# Edits to a minibinder against a DHH family phosphoesterase

The target was a DHH family phosphoesterase from Gammaproteobacteria, or possibly one domain of it.

Target sequence: MIYVFGHQNPDSDSICSALVTADWLNMLGKFATPFRLGEITPETAFILQQAGVEAPRLLSEDLSGTSVWLVDFTDAEQGPPSLALSNICL

Starting binder sequence: RIVIVVFIDRDGRATAAALRRDRNGRYVRASVSVRARRDRDRYRVTVRFRDRGRRRTLTFTVPASDRPAFIMRVGSYRVFVFTRNGVRFIIILN

Structure prediction before any mutation:
Amino acid sequence: MIYVFGHQNPDSDSICSALVTADWLNMLGKFATPFRLGEITPETAFILQQAGVEAPRLLSEDLSGTSVWLVDFTDAEQGPPSLALSNICL
Amino acid sequence: RIVIVVFIDRDGRATAAALRRDRNGRYVRASVSVRARRDRDRYRVTVRFRDRGRRRTLTFTVPASDRPAFIMRVGSYRVFVFTRNGVRFIIILN
């Protein structure tokens, strides 16, 4: 399973990127699940409500040995400490 | 900043909703108009709205099929495209 998520304190770009990227990976025959690292903003809630799409689940798991696909990241400190122990996909 | 959600239904009819932040930091619905015109296997989409008081027109194309979701740029705007239950959703962010 590939865990797809954006930075902590997510904005609309990071949430939408995670959802779209996971959907794309699944259409390619991968096994990808979108997540969020924090609460969504009211702007993001509007987008998801209009689209009839549920927010990604909050990621609270340890990422050690997990395959991850990062979206909208600019800095590794934007993620949980266990991110350094994961298998980061490009 | 403004956020726009465009919907294209199974009949090719396009509608849109928009949200912006006012000067007090509150989120308010904003006016937006959209037209989608089918050209073979693509929709040509035109979206008109105001962004920070200026009138804007965005024109771009998306596949008419329910192909996989994707991301693209239109000027300074990022555009996210996906399909749910035969309805094409196009999210436009700056």

Binding was never measured; every structure and outcome described here is a computational prediction.

## Arg78Glu

Arg78Glu, in strand 8 of the binder, was predicted to improve binding. Arg78 had formed a salt bridge with target Asp13, whereas the glutamate placed a like charge near that residue. Binder Phe80 also lost its packing against target Ser17. These changes would ordinarily be unfavorable and did not explain the gain. The variant became the template, the design on which further edits were made.

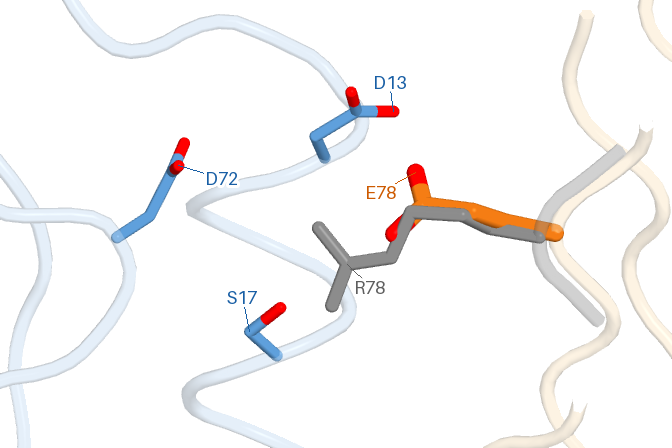
Arg78Glu near target Asp13, Ser17 and Asp72, with the old side chain in gray, the new one in orange and target residues in blue. In every panel, a dashed line is a polar contact in that particular model; some don't hold up in repeat predictions, and the text doesn't count them.

## Ile71Gln

Ile71Gln, in strand 7, was expected to reduce affinity sharply. Ile71 had packed against Val20 in a target helix, and the variant could not be placed on the target with confidence. In this template, the pose may have depended on that hydrophobic contact, which a polar amide would replace poorly. The edit was not kept.

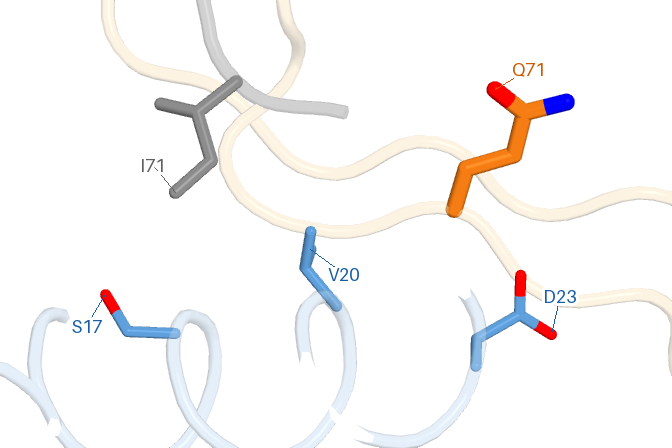
Ile71Gln, laid onto the template's pose, beside target Ser17, Val20 and Asp23.

## Pro68Val/Phe70Met

The Pro68Val/Phe70Met variant, altered twice in strand 7, was predicted to bind much more tightly. Pro68 had rested on target Trp24 and Met27, while Val68 only grazed Met27. Position 70 made marginal contact with target Val20 before and after.

The surrounding contacts rearranged. Binder Arg67 now packed against target Met27, and binder Phe7 against target Gln50. Binder Ala69 gained target Trp24 but gave up its packing on Val20 and its backbone hydrogen bond to Asp23, and binder Phe82 left target Leu19. Valine suits a β-strand better than proline and may have let this segment settle differently, although neither edit was tested alone. Both were carried forward.

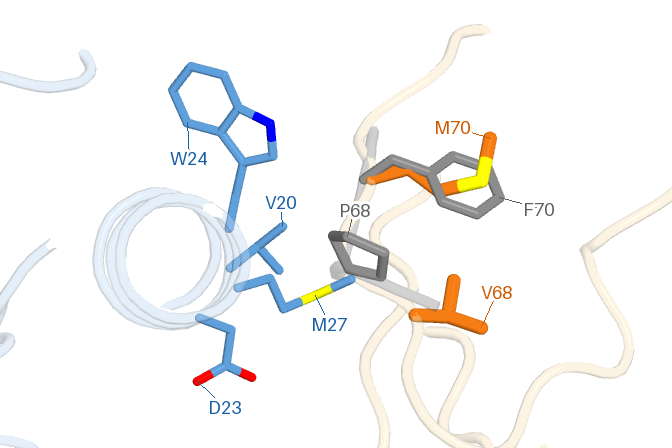
Pro68Val/Phe70Met with target Val20, Asp23, Trp24 and Met27.

## Ala69Asn/Phe80Met

Ala69Asn/Phe80Met, in strands 7 and 8, was predicted to impair binding severely. Asn69 kept the alanine's packing on target Asp23 and Trp24, added a hydrogen bond to Asp23 and reached Met27. Phe80 had covered target Cys16, Ser17 and Val20, but Met80 retained only Cys16. Binder Phe82 gained target Ala51. The loss of a broad aromatic face over the helix was a plausible cause, though crowding at position 69 could also have contributed. The template was retained.

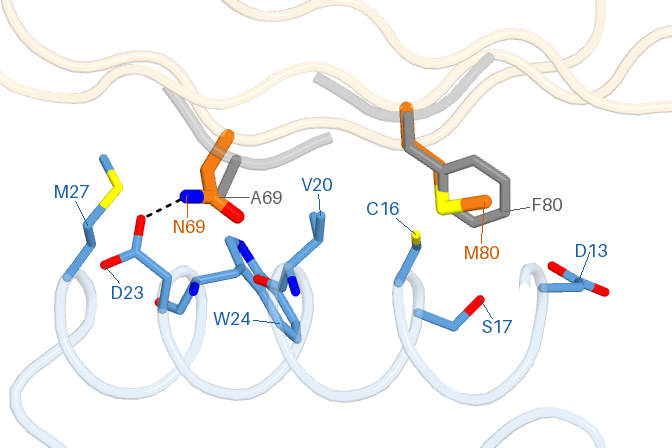
Ala69Asn/Phe80Met with target Asp13, Cys16, Ser17, Val20, Asp23, Trp24 and Met27.

## Ala17Phe/Leu19Phe

Ala17Phe/Leu19Phe, in strand 2, was predicted to be harmless but to offer no gain. Phe17 packed on target Gln50 as the alanine had, and Phe19 extended the leucine's contact with target Phe46 to Ile47. Binder Tyr27 gained packing on target Phe46 and a hydrogen bond to the backbone of Glu43. However, binder Val5 lost target Ile47 and Gln50, and binder Phe7 moved from Gln50 to Ala51. The larger rings appeared mainly to redistribute the packing, and neither was adopted.

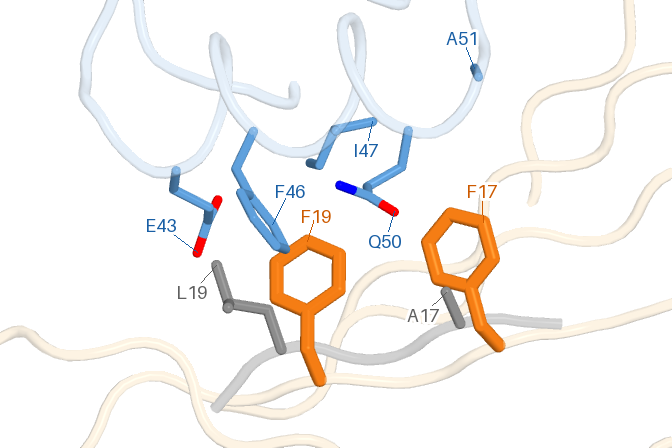
Ala17Phe/Leu19Phe with target Glu43, Phe46, Ile47, Gln50 and Ala51.

## Val5Ile/Leu19Val

The Val5Ile/Leu19Val variant was expected to bind about as tightly as the template. In strand 1, Ile5 added target Phe46 to the valine's contacts with Ile47 and Gln50, while the shorter Val19 still reached Phe46. Binder Ala17 lost target Gln50, and binder Arg29 lost Phe46. These conservative exchanges preserved the hydrophobic character of the surface, which probably accounted for their small effect. The template did not change.

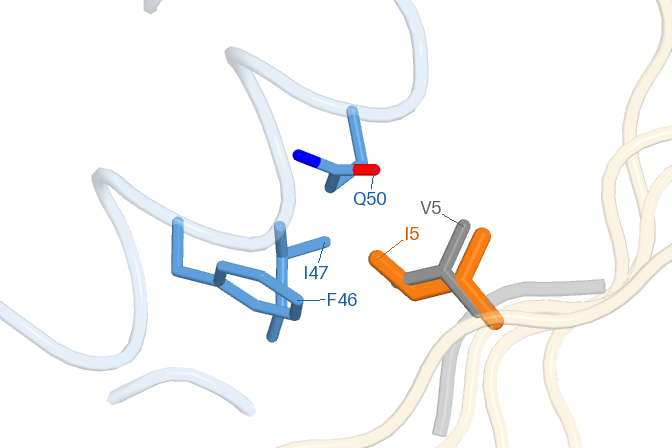
Val5Ile beside target Phe46, Ile47 and Gln50.

## Arg1Lys/Leu19Met

Arg1Lys/Leu19Met left predicted affinity essentially unchanged. Arg1, in the N-terminal loop, had formed salt bridges with target Asp13 and Glu43, whereas Lys1 only brushed Glu43. Met19 preserved the packing on target Phe46, although binder Arg29 lost it. The salt bridges thus seemed dispensable in this variant, perhaps because a positive charge remained near the acidic residues. The edits were set aside.

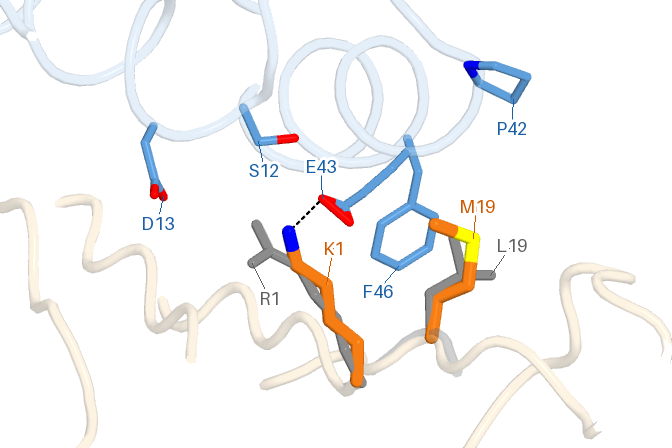
Arg1Lys/Leu19Met with target Ser12, Asp13, Pro42, Glu43 and Phe46.

## Arg1Met/Ala17Pro

Arg1Met/Ala17Pro was expected to give a far weaker binder. No reliable bound arrangement emerged, so new contacts could not be assigned. Methionine removed the side-chain charge that had paired with target Asp13 and Glu43. Proline, replacing the alanine against target Gln50, lacks a backbone amide hydrogen and may have distorted strand 2. The two effects could not be separated, and the variant was discarded.

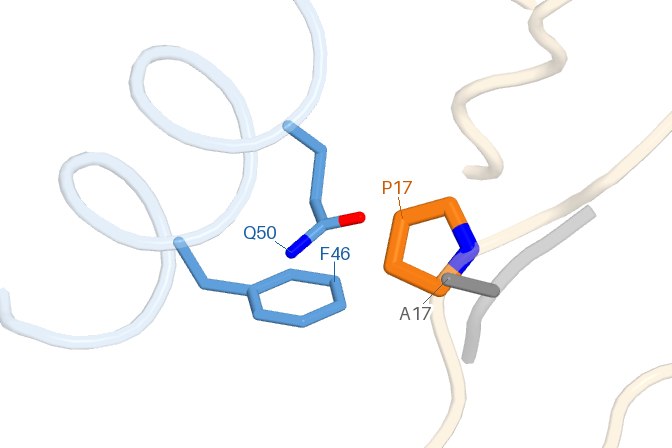
Ala17Pro, laid onto the template's pose, beside target Phe46 and Gln50.

## Glu78Lys

Glu78Lys was predicted to be neutral for binding. It removed the like charge near target Asp13, but the lysine scarcely contacted that residue. Because opposite charges fared similarly here, the earlier gain from replacing Arg78 was unlikely to reflect a simple charge preference. Glu78 stayed in the template.

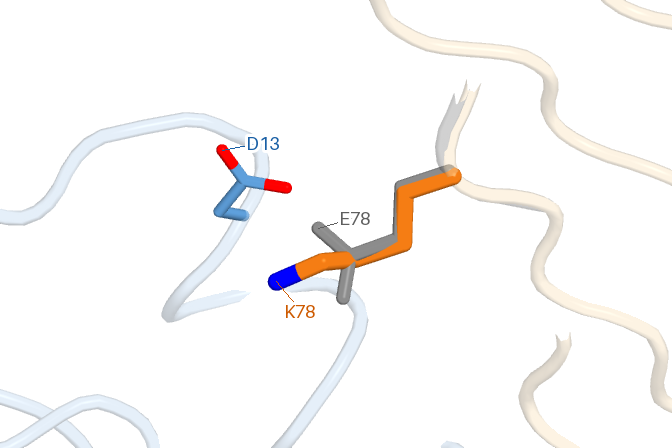
Glu78Lys beside target Asp13.

## Leu19Ile

Leu19Ile made no appreciable difference to predicted binding. Isoleucine lay against target Phe46 just as leucine had. Together with the variants carrying phenylalanine, valine or methionine, this suggested that the site accepted hydrophobic side chains of many shapes. Leucine was retained.

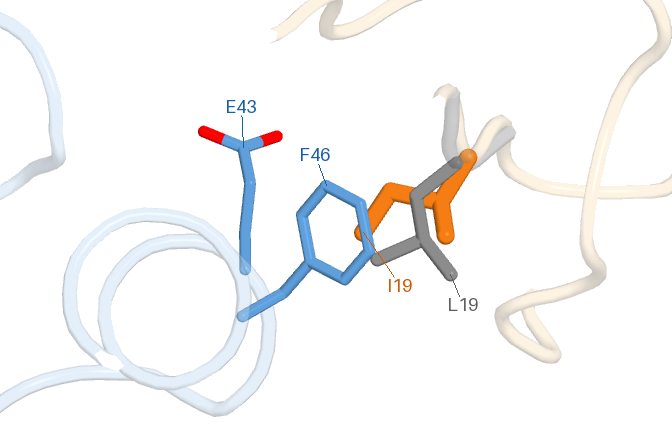
Leu19Ile beside target Glu43 and Phe46.

## Leu93Tyr

The Leu93Tyr variant, edited in strand 9, was predicted to bind more weakly. Tyrosine kept the leucine's packing on target Ser12 and Asp13 and also reached Glu43. The added contact brought no hydrogen bond, and the rigid ring may have fitted less comfortably among these polar residues than the smaller leucine. The edit was dropped.

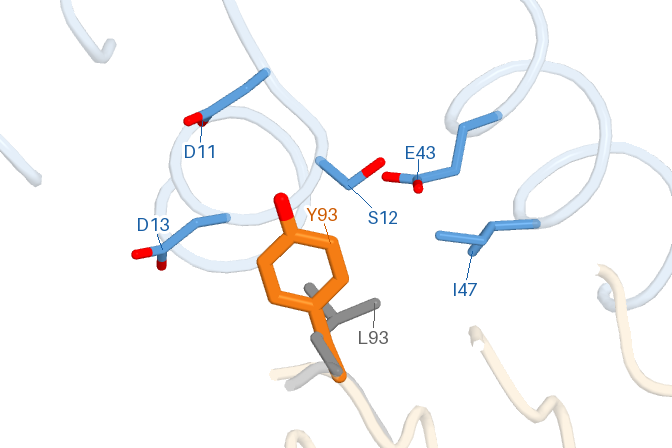
Leu93Tyr with target Asp11, Ser12, Asp13, Glu43 and Ile47.

## Val5Arg/Met70Gln

Val5Arg/Met70Gln was predicted to be very harmful. Val5 had packed on target Ile47 and Gln50, but Arg5 made only glancing contact with Gln50, which binder Ala17 also lost. Gln70, like the methionine, remained at the fringe of target Val20. New contacts from binder Phe7 to target Ala51 and from binder Phe89 to target Val53 did not compensate. A charged side chain was probably ill suited to the surface around Ile47, though the more polar residue at position 70 may have shared the cost. Neither edit was kept.

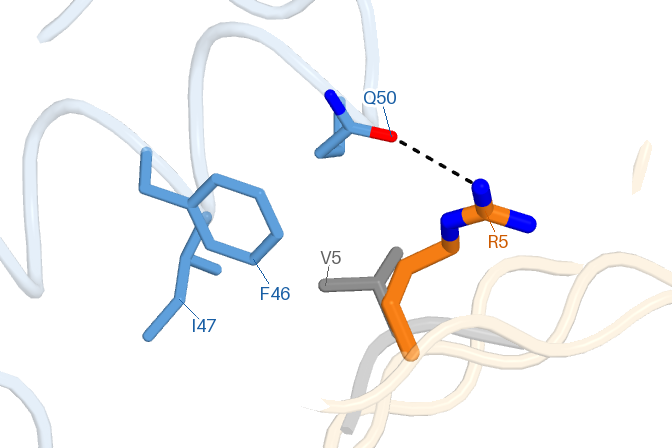
Val5Arg beside target Phe46, Ile47 and Gln50.

## Arg29Pro/Met70Pro

Arg29Pro/Met70Pro, in strands 3 and 7, was expected to lower affinity greatly. Arg29 had packed on target Phe46 and Met70 had grazed target Val20, but neither proline held a stable contact. Binder Ala17 lost target Gln50, and binder Ala69 lost target Asp23 and Trp24, while binder Val68 and Phe82 gained target Asp23 and Leu19, respectively. Since other variants had lost the Arg29 contact without penalty, disruption of the strands by proline was the likelier explanation. The template stood.

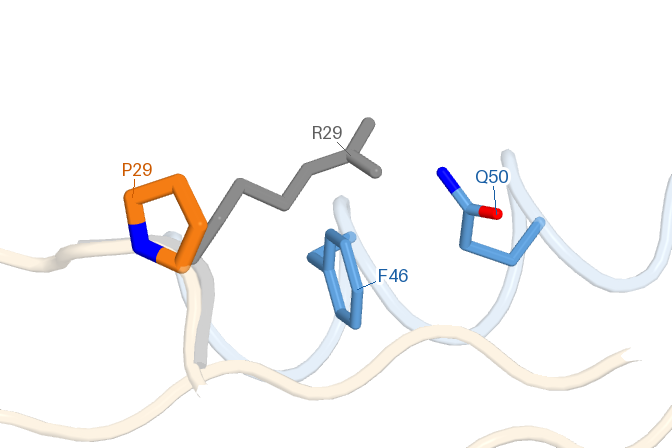
Arg29Pro beside target Phe46 and Gln50.

## Arg1Tyr/Phe89Tyr

Arg1Tyr/Phe89Tyr was predicted to impair binding. Tyr1 exchanged the arginine's salt bridges with target Asp13 and Glu43 for a hydrogen bond to Glu43. In strand 9, Tyr89 packed on target Ala51 as the phenylalanine had. The penalty could have come from losing the positive side chain at position 1, which the tolerated lysine had preserved, or from adding a hydroxyl at a nonpolar contact. The variant was not carried forward.

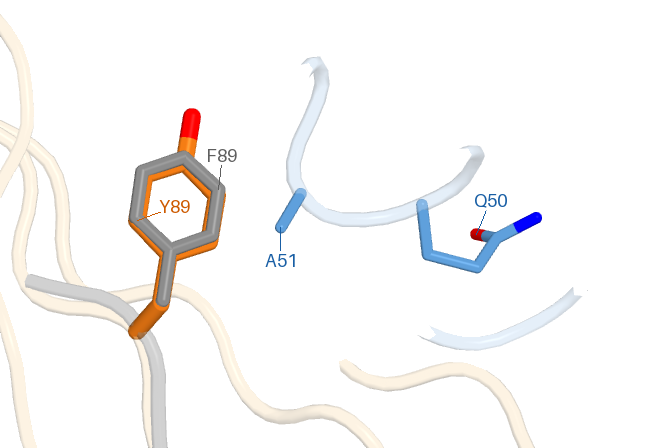
Phe89Tyr beside target Gln50 and Ala51.

## Phe7Arg/Ile71Gln

Phe7Arg/Ile71Gln was expected to enhance affinity. In strand 1, Phe7 had packed on target Gln50, whereas Arg7 had no persistent partner on the target. Ile71 had packed on target Ser17 and Val20, which Gln71 only skimmed. Binder Phe82 gained target Ala51, and binder Glu78 no longer lay close to target Asp13.

These indirect changes may have helped, but the contacts did not clearly explain the gain. Ile71Gln alone had been predicted to be highly damaging in an earlier template, so its effect appeared to depend on Arg7, on the intervening Pro68Val/Phe70Met edits, or on both. This variant became the template.

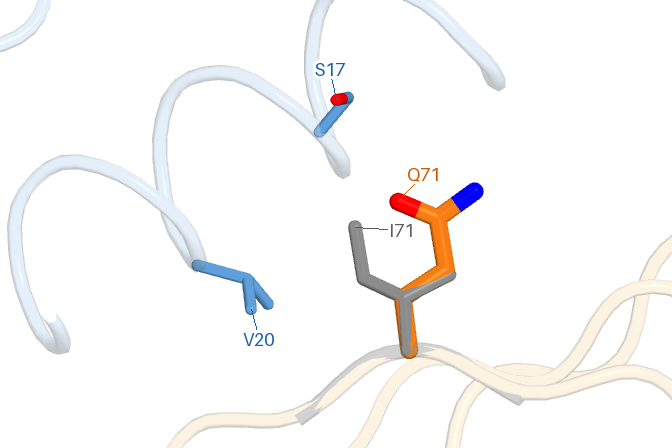
Ile71Gln beside target Ser17 and Val20.

## Val81Ile/Ile91Lys

The Val81Ile/Ile91Lys variant was predicted to bind far more weakly. Position 81, in strand 8, remained in marginal contact with target Val20. In strand 9, Lys91 kept the isoleucine's packing on target Cys16 and Ile47, and added a salt bridge with Asp13 and a hydrogen bond to the backbone of Ser12. Binder Val3 lost target Phe46. The cost of burying a charge at a hydrophobic site probably outweighed the new polar interactions, although a contribution from Ile81 was not excluded. Both edits were rejected.

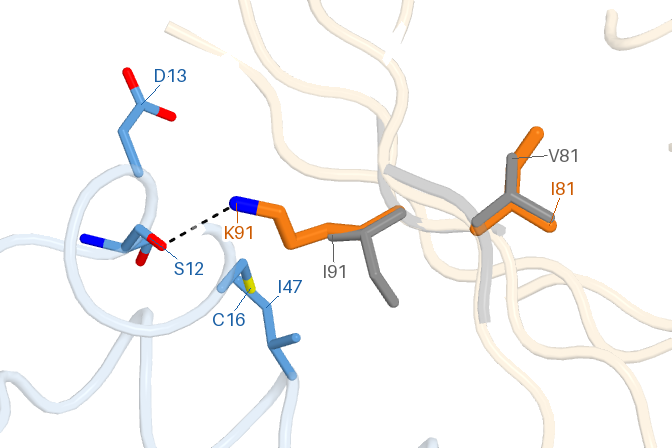
Val81Ile/Ile91Lys with target Ser12, Asp13, Cys16 and Ile47.

## Ala69Phe

Ala69Phe was expected to yield a weaker binder. The ring kept the alanine's contacts with target Asp23 and Trp24 and extended to Met27, as asparagine had done. Both variants with a larger residue here fared worse, suggesting that a small side chain let strand 7 sit more favorably against the helix. Alanine was retained.

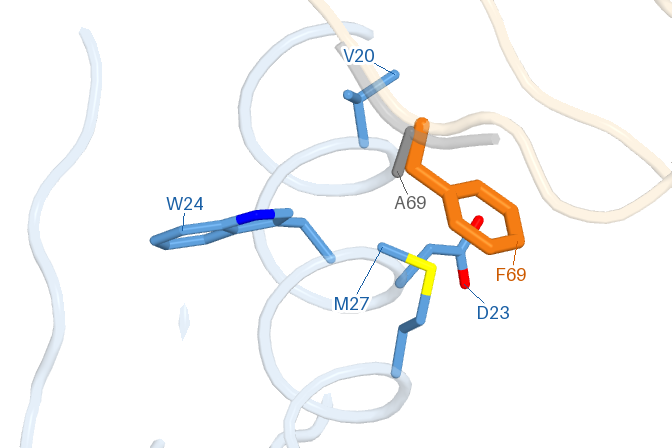
Ala69Phe with target Val20, Asp23, Trp24 and Met27.

## Final design

The best design carried Phe7Arg/Pro68Val/Phe70Met/Ile71Gln/Arg78Glu. It was predicted to bind much more tightly than the starting design, with a confidently modelled interface.

Final binder sequence: RIVIVVRIDRDGRATAAALRRDRNGRYVRASVSVRARRDRDRYRVTVRFRDRGRRRTLTFTVPASDRVAMQMRVGSYEVFVFTRNGVRFIIILN

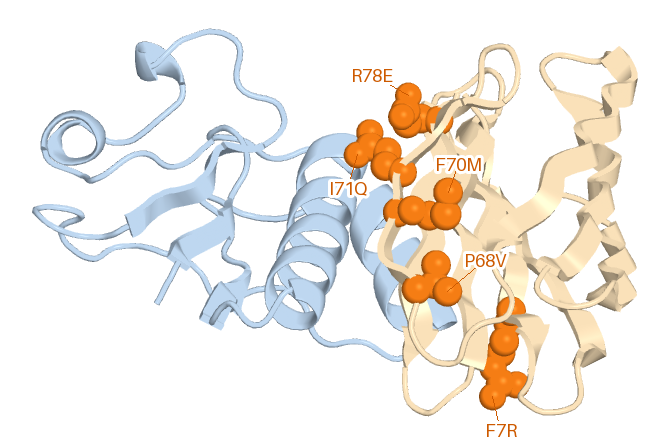
The final complex, with the target in pale blue, the binder in pale orange and side chains that differ from the start as orange spheres.

## What the predictions favor

The predictions favored intact β-strands presenting mostly nonpolar side chains to the target's helices. Binder Val3, Val5 and Leu19 covered the patch formed by target Phe46, Ile47 and Gln50, flanked by binder Ala17, Tyr27 and Arg29; position 19 accepted every hydrophobic residue tried. Binder Phe80 lay over target Cys16, Ser17 and Val20, with binder Ile91 spanning Cys16 and Ile47, and binder Phe82 and Phe89 meeting Ala51. A small residue was preferred at binder position 69, against target Asp23 and Trp24, and leucine over tyrosine at position 93, against Ser12 and Asp13.

Binder Arg1 paired with target Asp13 and Glu43, though lysine was tolerated, and binder Arg84 paired with target Asp23. The retained edits made little direct contact and seemed to act through their surroundings, with Gln71 acceptable only alongside other changes.

The predictions disfavored variants with proline within strands, a charge at binder position 5 or 91, methionine in place of Phe80, or an uncharged residue at position 1, although each of these was tested only with a second edit. Added hydrogen bonds, salt bridges or bulk did not by themselves signal tighter predicted binding.